A glutamate projects from one helix of the target, a DUF1937 family protein from Methylophaga, and places a negative charge beside a stretch of hydrophobic surface. The binder, a nanobody, lies across this helix and a second one. All structures and binding effects described here are computed, and none has been measured.

The target sequence is: MIYIASPYSHKDPAVMQHRYEKVKEYTAYLMRIGAAAYSPIVHGHDIARSHELPTDWEFWKAHCLAMLRKADQMQVLKLPGWQESKGVQAEIEFCRLCGINIYYREMPGVSNG

The starting design is: QVQLVESGGRLVQTGGSLRLSCAASGDTSGVFLYGWFRQAPGKEREFVAAIFTDGDITYYADSVAGRFTISRDNAKNTVALQMNSLKPEDTAIYYCAALRISSSNTARSYWGQGTQVTVSS

The two are predicted to dock like this:
């Protein structure tokens, strides 16, 4: 399975919603070409909203790393803010620790930033 | 900086038990996960077990599930691996590892120097 790391948590809910929409679009792209793809944000966004779960790394880190441990690779989706994301940086270092290959990706069809 | 020192590795017979300990020192604030890894001669380093620093959530490799238990001692700076029902396949150098994230969201990993576990038939 491909684990997709991307930024999510933000003080502005509109930014979180946008980040969710973009990674959902990227996940669909991978699924369309037949990949077994997993994003913790696509998985958890509506669960957290519907059932009032926290949206921060401290709450989700156990779930995220449990799924990442079982991944064949991680792809970092380079949405704005990915380098400052606590979750993304922890996931990168976990992959380095465990020997999980990391690939850095842009949204498909982005040719003029 | 985080320093990790493993201890407790020795020769044991098949079916035996052994407890490894890892002492963490230095700037351990921001460590969110401790883990045990092992490396047998001629093989790549492999995951054994992990524990989060803010809960009892633990993870195990399939090869050790039900036989090994990772725990944190009362001191919070000591991580233990209880190994039961040992098999010759468990023979390896065992490494303690820590994942730390700083207030600036910089993540780093730290490794100990390893302790040798040998399981004889």
């Amino acid at each position: 399975m491909i684990y997709i790391a991307s930024p999510y948590s933000h003080k502005d809910p509109a930014v979180m919603q946008h980040r969710y929409e973009k990674v959902k679009e990227y996940t669909a792209y991978l699924m369309r070409i037949g990949a077994a793809a997993y994003s913790p944000i696509v998985h958890g966004h509506d669960i957290a909203r519907s059932h009032e779960l926290p949206t921060d790394w401290e709450f989700w880190k156990a779930h995220c790393l449990a799924m990442l441990r079982k991944a064949d690779q991680m792809q970092v989706l380079k949405l704005p803010g990915w380098q400052e994301s606590k979750g993304v940086q922890a996931e990168i270092e976990f992959c380095r620790l465990c020997g999980i290959n990391i690939y850095y990706r842009e949204m498909p069809g982005v040719s003029n930033g | 900086q985080v320093q990790l020192v493993e201890s407790g590795g020795r020769l044991v017979q098949t079916g035996g038990s052994l407890r490894l300990s890892c002492a963490a020192s230095g700037d351990t604030s921001g460590v969110f996960l401790y883990g045990w890894f092992r490396q047998a001669p001629g093989k790549e380093r492999e995951f054994v077990a992990a524990i989060f620093t803010d809960g009892d959530i633990t993870y195990y490799a399939d090869s050790v599930a039900g036989r090994f238990t990772i725990s944190r001692d009362n001191a919070k700076n000591t991580v233990a691996l209880q190994m039961n029902s040992l098999k010759p396949e468990d023979t390896a150098i065992y490494y303690c590892a820590a994942l730390r994230i700083s207030s600036s969201n910089t993540a780093r990993s730290y490794w100990g120097q390893g302790t040798q576990v040998t399981v004889s038939s």

Residues are numbered sequentially along each chain, not by an antibody scheme. The glutamate is the target's Glu93, which forms hydrogen bonds with both the backbone and the side chain of Ser109 in the binder's CDR3. Nearby, the binder's Leu99, Phe37 and Trp111 gather around target Leu97, while CDR2 covers the second helix from target Lys61 to Ala66. Each variant is built on the best design so far, called the current lead, and compared with it. The starting design is the first lead.

Glycine in place of Asn105, together with lysine in place of Ser109, probably brings a large loss in affinity. In the lead, CDR3 residue Asn105 hydrogen-bonds to the backbone of target Glu84 and rests against Lys86, while Ser109 holds Glu93. The variant cannot be placed reliably on the target. Glycine removes a polar anchor, and lysine may be too long to use the nearby negative charge, but the two effects cannot be separated.

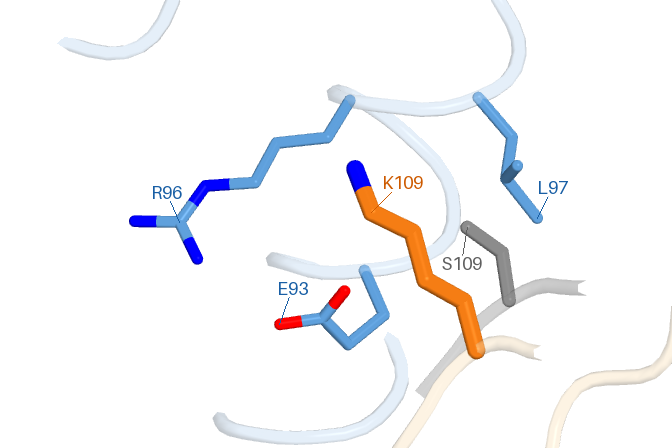
Lysine in place of Ser109 near target Glu93, Arg96 and Leu97, with the old side chain in gray, the new one in orange and target residues in blue. The close-ups each come from a single predicted structure, whose polar contacts are dashed; the description keeps to bonds found in a majority of the models.

Should leucine be put in place of Phe32, recognition of the target is predicted to deteriorate sharply. The CDR1 phenylalanine lies against target Ala90, and with leucine no dependable binding mode emerges. Since both side chains are hydrophobic, the position probably needs the reach or flat face of a ring.

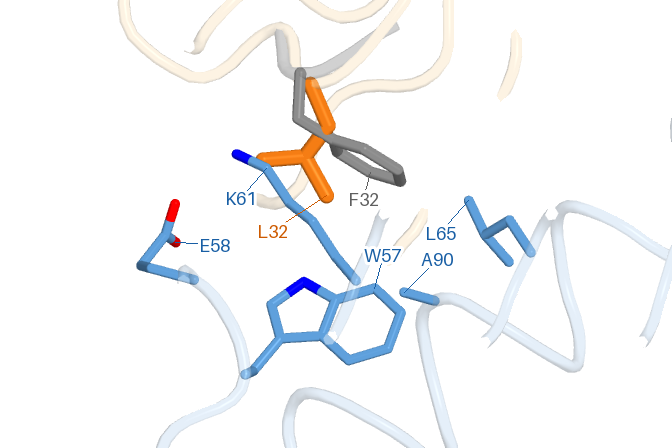
Leucine in place of Phe32, overlaid on the earlier design's pose, with target Trp57, Lys61, Leu65 and Ala90.

The computed change in binding for histidine in place of Ser109 is an increase. Histidine preserves the backbone and side-chain hydrogen bonds to target Glu93 and also extends to Arg96 and Leu97, although the binder's Ala107 loses touch with target Gln89. An imidazole ring can donate a hydrogen bond while covering more surface than a hydroxyl, which plausibly suits this boundary between charged and nonpolar residues. This variant becomes the current lead.

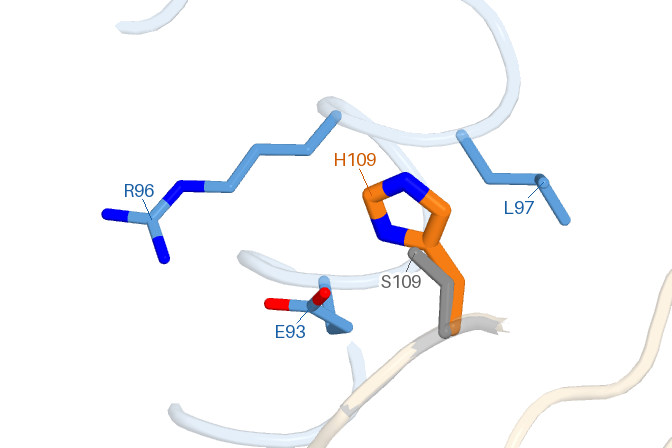
Histidine in place of Ser109, with target Glu93, Arg96 and Leu97.

With lysine in place of Thr106, the binder is expected to bind about equally well. Neither side chain at this CDR3 position makes a lasting contact with the target, so the added charge has no evident partner. A contact between the binder's Leu33 and target Phe94 lapses without apparent cost. The lead keeps its threonine.

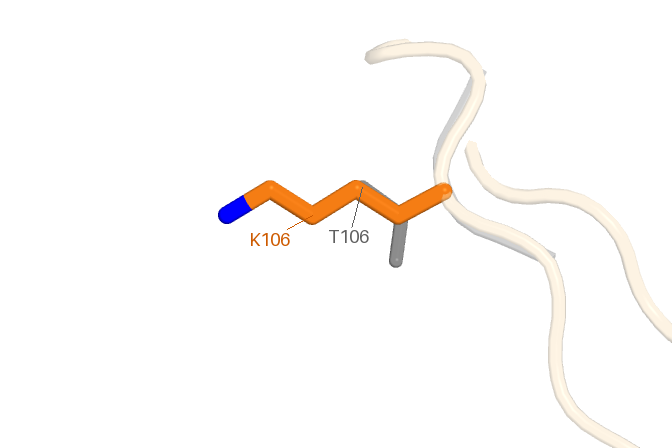
Lysine in place of Thr106, with no target residue close enough to be drawn.

What arginine in place of Phe32 and tyrosine in place of Phe52 do to predicted binding is weaken it greatly. In the lead, Phe32 meets target Ala90, and Phe52 of CDR2 covers Lys61, Ala62 and Leu65. The variant has no well-defined position on the target. Both substitutions bring polar groups to largely nonpolar contacts, and either could be responsible.

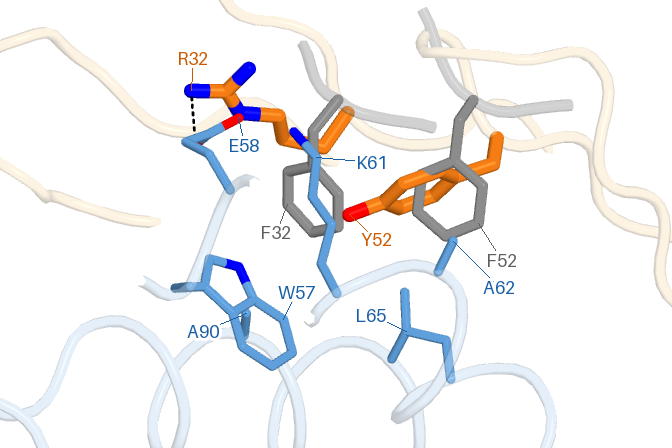
Arginine in place of Phe32 and tyrosine in place of Phe52, with target Trp57, Lys61, Ala62, Leu65 and Ala90.

Arginine in place of Leu99 amounts to a major predicted setback. This CDR3 leucine sits against target Glu93, Phe94 and Leu97, and the arginine variant yields no credible complex. Pairing with the glutamate is conceivable, but the rest of the patch is hydrophobic and probably accommodates a long, charged side chain poorly.

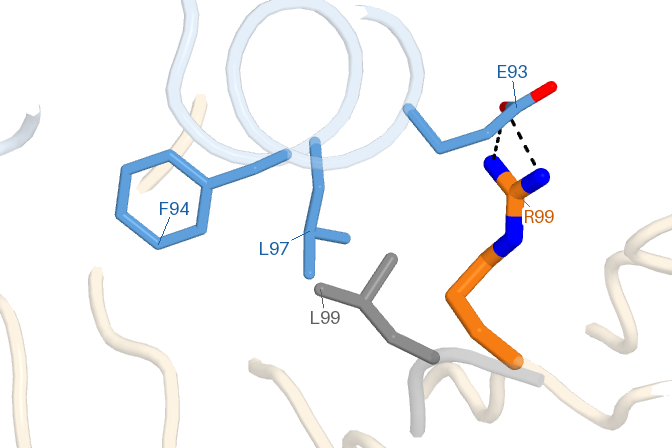
Arginine in place of Leu99, with target Glu93, Phe94 and Leu97.

The likely result of phenylalanine in place of Leu99, combined with asparagine in place of Arg108, is a steep loss in affinity. The binding geometry becomes uncertain. Because Arg108 in CDR3 only grazes target Glu93, whereas Leu99 is closely engaged with Glu93, Phe94 and Leu97, crowding by the new ring is the more natural suspect, though this variant does not isolate it.

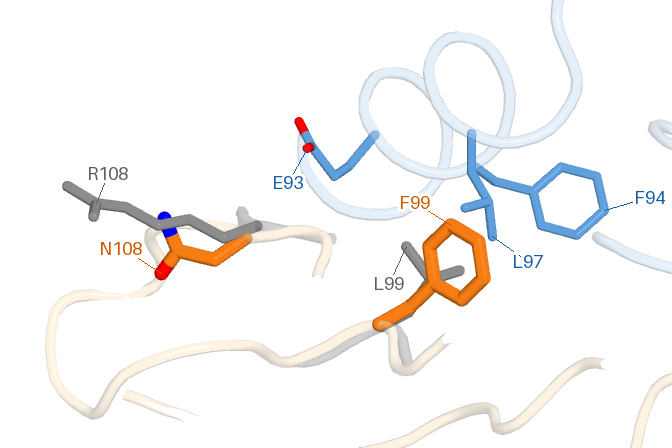
Phenylalanine in place of Leu99 and asparagine in place of Arg108, overlaid on the earlier design's pose, with target Glu93, Phe94 and Leu97.

Should methionine be put in place of Phe32 and glutamine in place of Phe52, modelled recognition will deteriorate severely. The rings that meet target Ala90 and the surface formed by Lys61, Ala62 and Leu65 give way to flexible chains, one of them polar, and no trustworthy arrangement is found. The result agrees with a need for a ring at position 32, but glutamine may contribute as well.

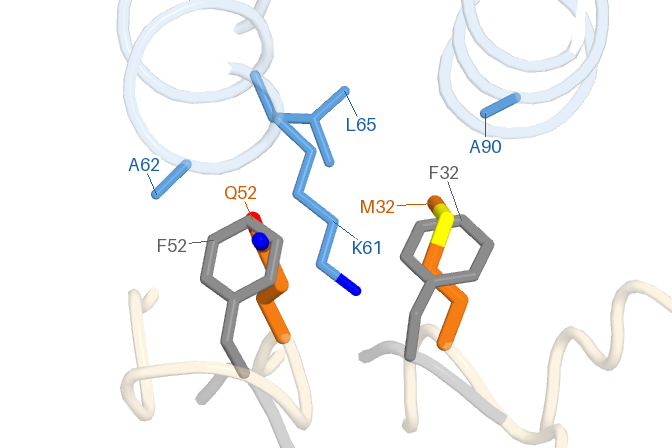
Methionine in place of Phe32 and glutamine in place of Phe52, with target Lys61, Ala62, Leu65 and Ala90.

For phenylalanine in place of His109, the predicted change in binding is a large decrease. Histidine both hydrogen-bonds to target Glu93 and leans on Arg96 and Leu97, whereas the phenylalanine variant cannot be positioned with any certainty. Phenylalanine retains a ring but has no side-chain donor, which suggests that covering the glutamate is costly unless its carboxylate receives a partner.

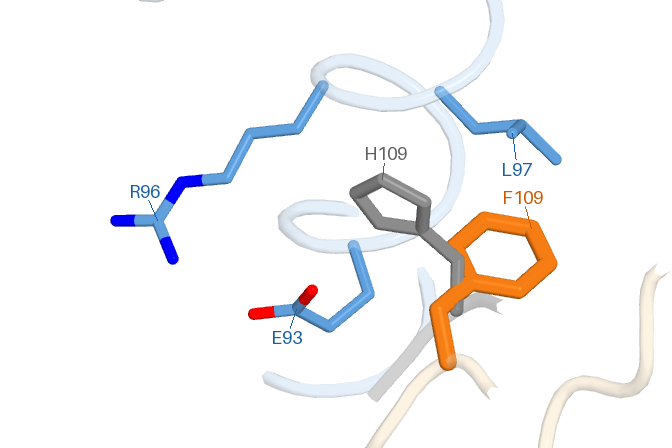
Phenylalanine in place of His109, with target Glu93, Arg96 and Leu97.

If threonine is put in place of Leu33, the binder is predicted to bind far worse. In the current lead this CDR1 leucine touches target Phe94, and the shorter, more polar threonine leaves the complex poorly defined. That contact also lapses in the Lys106 variant without harm, so its loss is an incomplete explanation. The leucine may additionally support the binder's own loops.

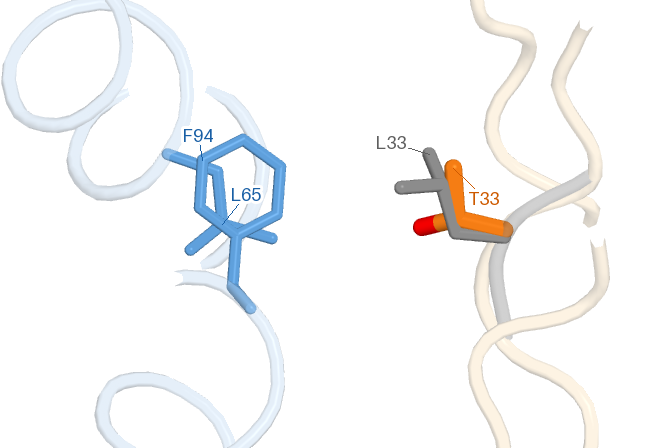
Threonine in place of Leu33, overlaid on the earlier design's pose, with target Leu65 and Phe94.

The computed effect of aspartate in place of Phe52, with phenylalanine in place of Asn105, is to weaken binding. Asp52 only brushes target Lys61 and Ala62 and no longer reaches Leu65. Its neighbors in CDR2 also lose contacts: the salt bridge from Asp54 to target Lys61 and the hydrogen bond from Tyr59 to the backbone of Ala62. Phe105 still rests on target Lys86 but cannot bond to the backbone of Glu84. With losses at both sites, neither substitution can be singled out.

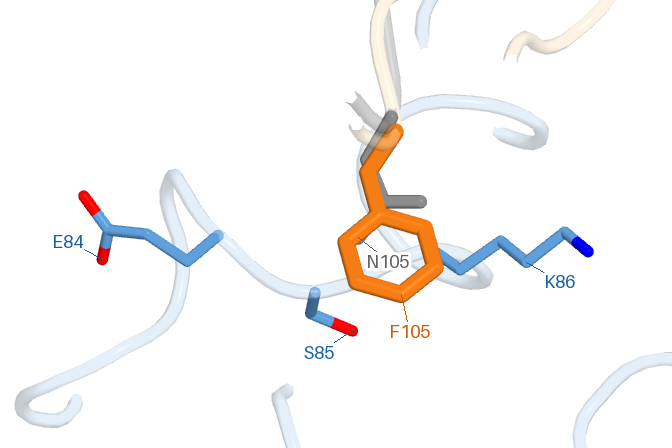
Phenylalanine in place of Asn105, with target Glu84, Ser85 and Lys86.

Taken together, tryptophan in place of Phe32 and serine in place of Gly55 are a predicted improvement. Trp32 keeps the contact with target Ala90 and also reaches Trp57 and Leu65, bridging the two helices. The binder's Ala107 regains target Gln89, while its Phe47 and Ile57 part from target Arg69 and Ala62, respectively. Position 55 in CDR2 has no stable contact before or after, so the larger ring is the likelier source of the gain, although an effect of serine on the loop cannot be excluded. Both substitutions enter the current lead.

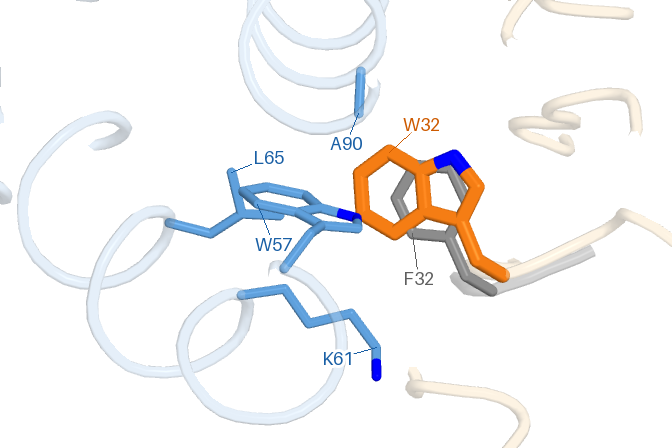
Tryptophan in place of Phe32, with target Trp57, Lys61, Leu65 and Ala90.

Lysine in place of Arg108 probably makes no real difference to affinity. Both side chains are long and positively charged, and each makes only glancing contact with target Glu93, so the interface appears to depend little on which is present. Arginine stays in the lead.

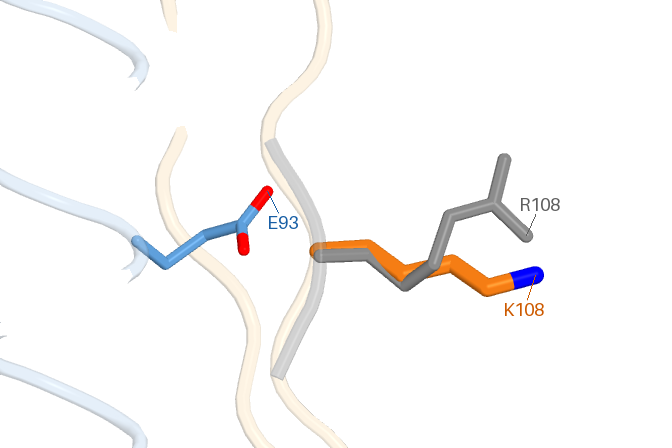
Lysine in place of Arg108, with target Glu93.

Should valine be put in place of Leu99, recognition is expected to deteriorate drastically. Leucine spans target Glu93, Phe94 and Leu97, but with valine no convincing complex forms in the model. Valine is shorter and branches next to the backbone, so the patch seems to require a particular shape as well as hydrophobicity.

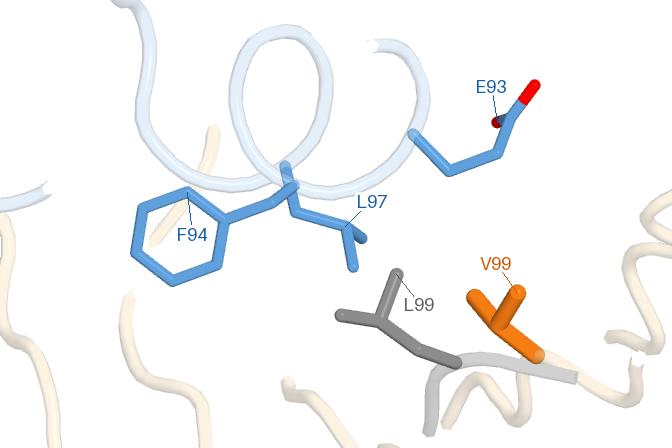
Valine in place of Leu99, with target Glu93, Phe94 and Leu97.

The modelled change in binding for leucine in place of Phe52 is an increase. Leucine stays on target Lys61 and Ala62 but gives up Leu65, which the binder's Trp32 now also covers. Meanwhile, the backbone of framework residue Tyr60 gains a hydrogen bond to target Arg69. A smaller side chain that remains hydrophobic may let this edge of the binder settle more favorably against the helix. This variant becomes the current lead.

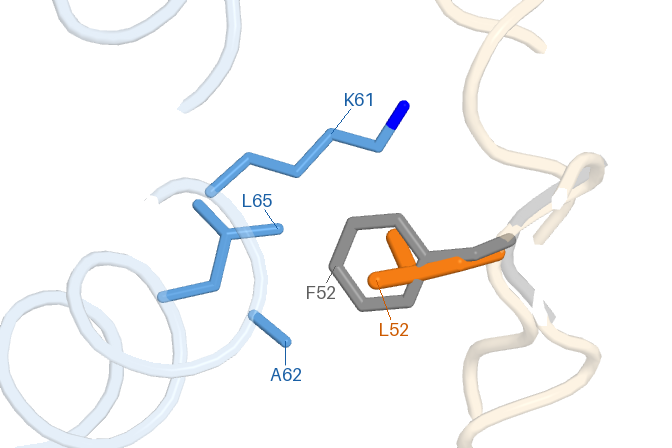
Leucine in place of Phe52, with target Lys61, Ala62 and Leu65.

With valine in place of Ile101, the binder is predicted to bind worse. The CDR3 isoleucine lies along target Lys86, and valine retains that contact while also touching Ala90. The contacts therefore do not explain the decline, and the lead keeps its isoleucine.

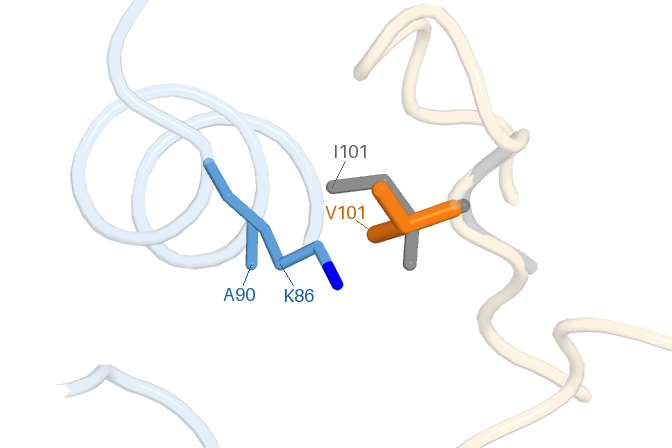
Valine in place of Ile101, with target Lys86 and Ala90.

What histidine in place of Arg108 and tyrosine in place of His109 do to computed binding is weaken it substantially. Position 108 still only skims target Glu93. Tyr109 lies against target Arg96 and Leu97 but loses the backbone and side-chain hydrogen bonds to Glu93, and a new contact between the binder's Ile101 and target Ala90 does not compensate. The substitutions are not separated here, but the earlier phenylalanine variant also points to position 109, where tyrosine's hydroxyl may lie too far out to serve the glutamate.

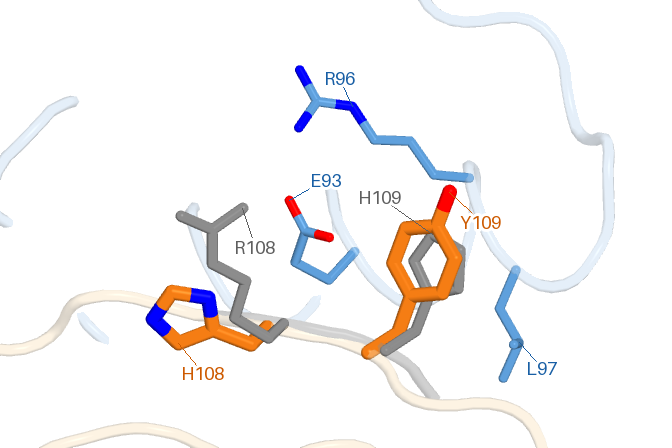
Histidine in place of Arg108 and tyrosine in place of His109, with target Glu93, Arg96 and Leu97.

Alanine in place of Leu99 is, on balance, a predicted setback. Its methyl group maintains none of leucine's contacts with target Glu93, Phe94 and Leu97, although the binder's Trp32 now reaches Phe94. That adjustment might help explain why the penalty is milder than with valine, but the two variants derive from different leads, and the contacts do not settle the question.

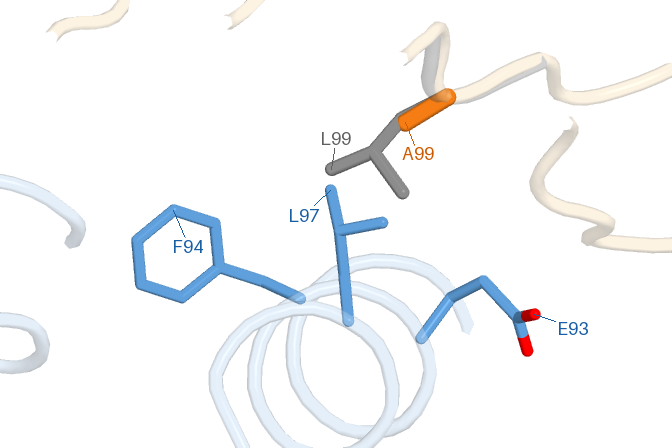
Alanine in place of Leu99, with target Glu93, Phe94 and Leu97.

The best design overall carries tryptophan in place of Phe32, leucine in place of Phe52, serine in place of Gly55 and histidine in place of Ser109. It is predicted to bind far better than the starting design, and its interface is modelled with confidence.

Its sequence is: QVQLVESGGRLVQTGGSLRLSCAASGDTSGVWLYGWFRQAPGKEREFVAAILTDSDITYYADSVAGRFTISRDNAKNTVALQMNSLKPEDTAIYYCAALRISSSNTARHYWGQGTQVTVSS

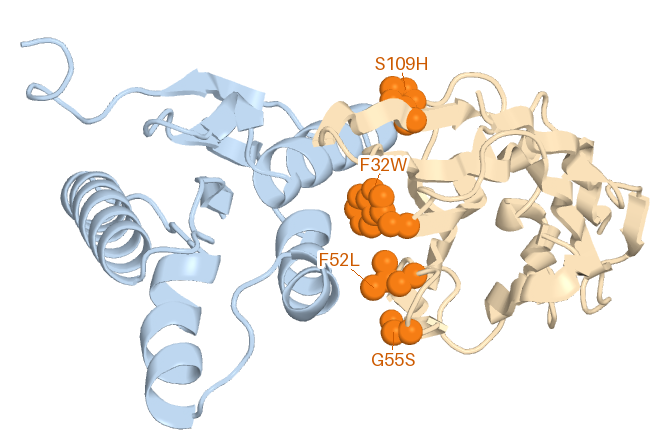
The whole final complex, with the target in pale blue, the binder in pale orange and the side chains that differ from the start as orange spheres.

Against this target, the predictions favor a closely fitted hydrophobic center with well-placed hydrogen bonds around it. Binder position 99 is best served by leucine, which fits against target Phe94 and Leu97 and is accompanied by the binder's Leu33, Phe37 and Trp111. Position 32 favors a large aromatic side chain, with tryptophan spanning target Trp57, Leu65 and Ala90. Beside that tryptophan, position 52 prefers leucine to phenylalanine over target Lys61 and Ala62. Position 109 needs a compact hydrogen-bond donor for target Glu93, and histidine supplies one while also touching Leu97. The favored design further retains Ile101 against target Lys86, the Asp54 salt bridge to target Lys61, and hydrogen bonds from Tyr59, Tyr60 and Asn105 to target Ala62, Arg69 and Glu84, respectively.

The predictions argue against charged or smaller residues at position 99, six-membered rings at 109, loss of the ring at 32, threonine at 33 and valine at 101. Polar residues at 52, phenylalanine at 99 and replacements for Asn105 also warrant caution, although each appears only alongside another substitution. Lysine at the peripheral positions 106 or 108 is tolerated but offers no predicted gain.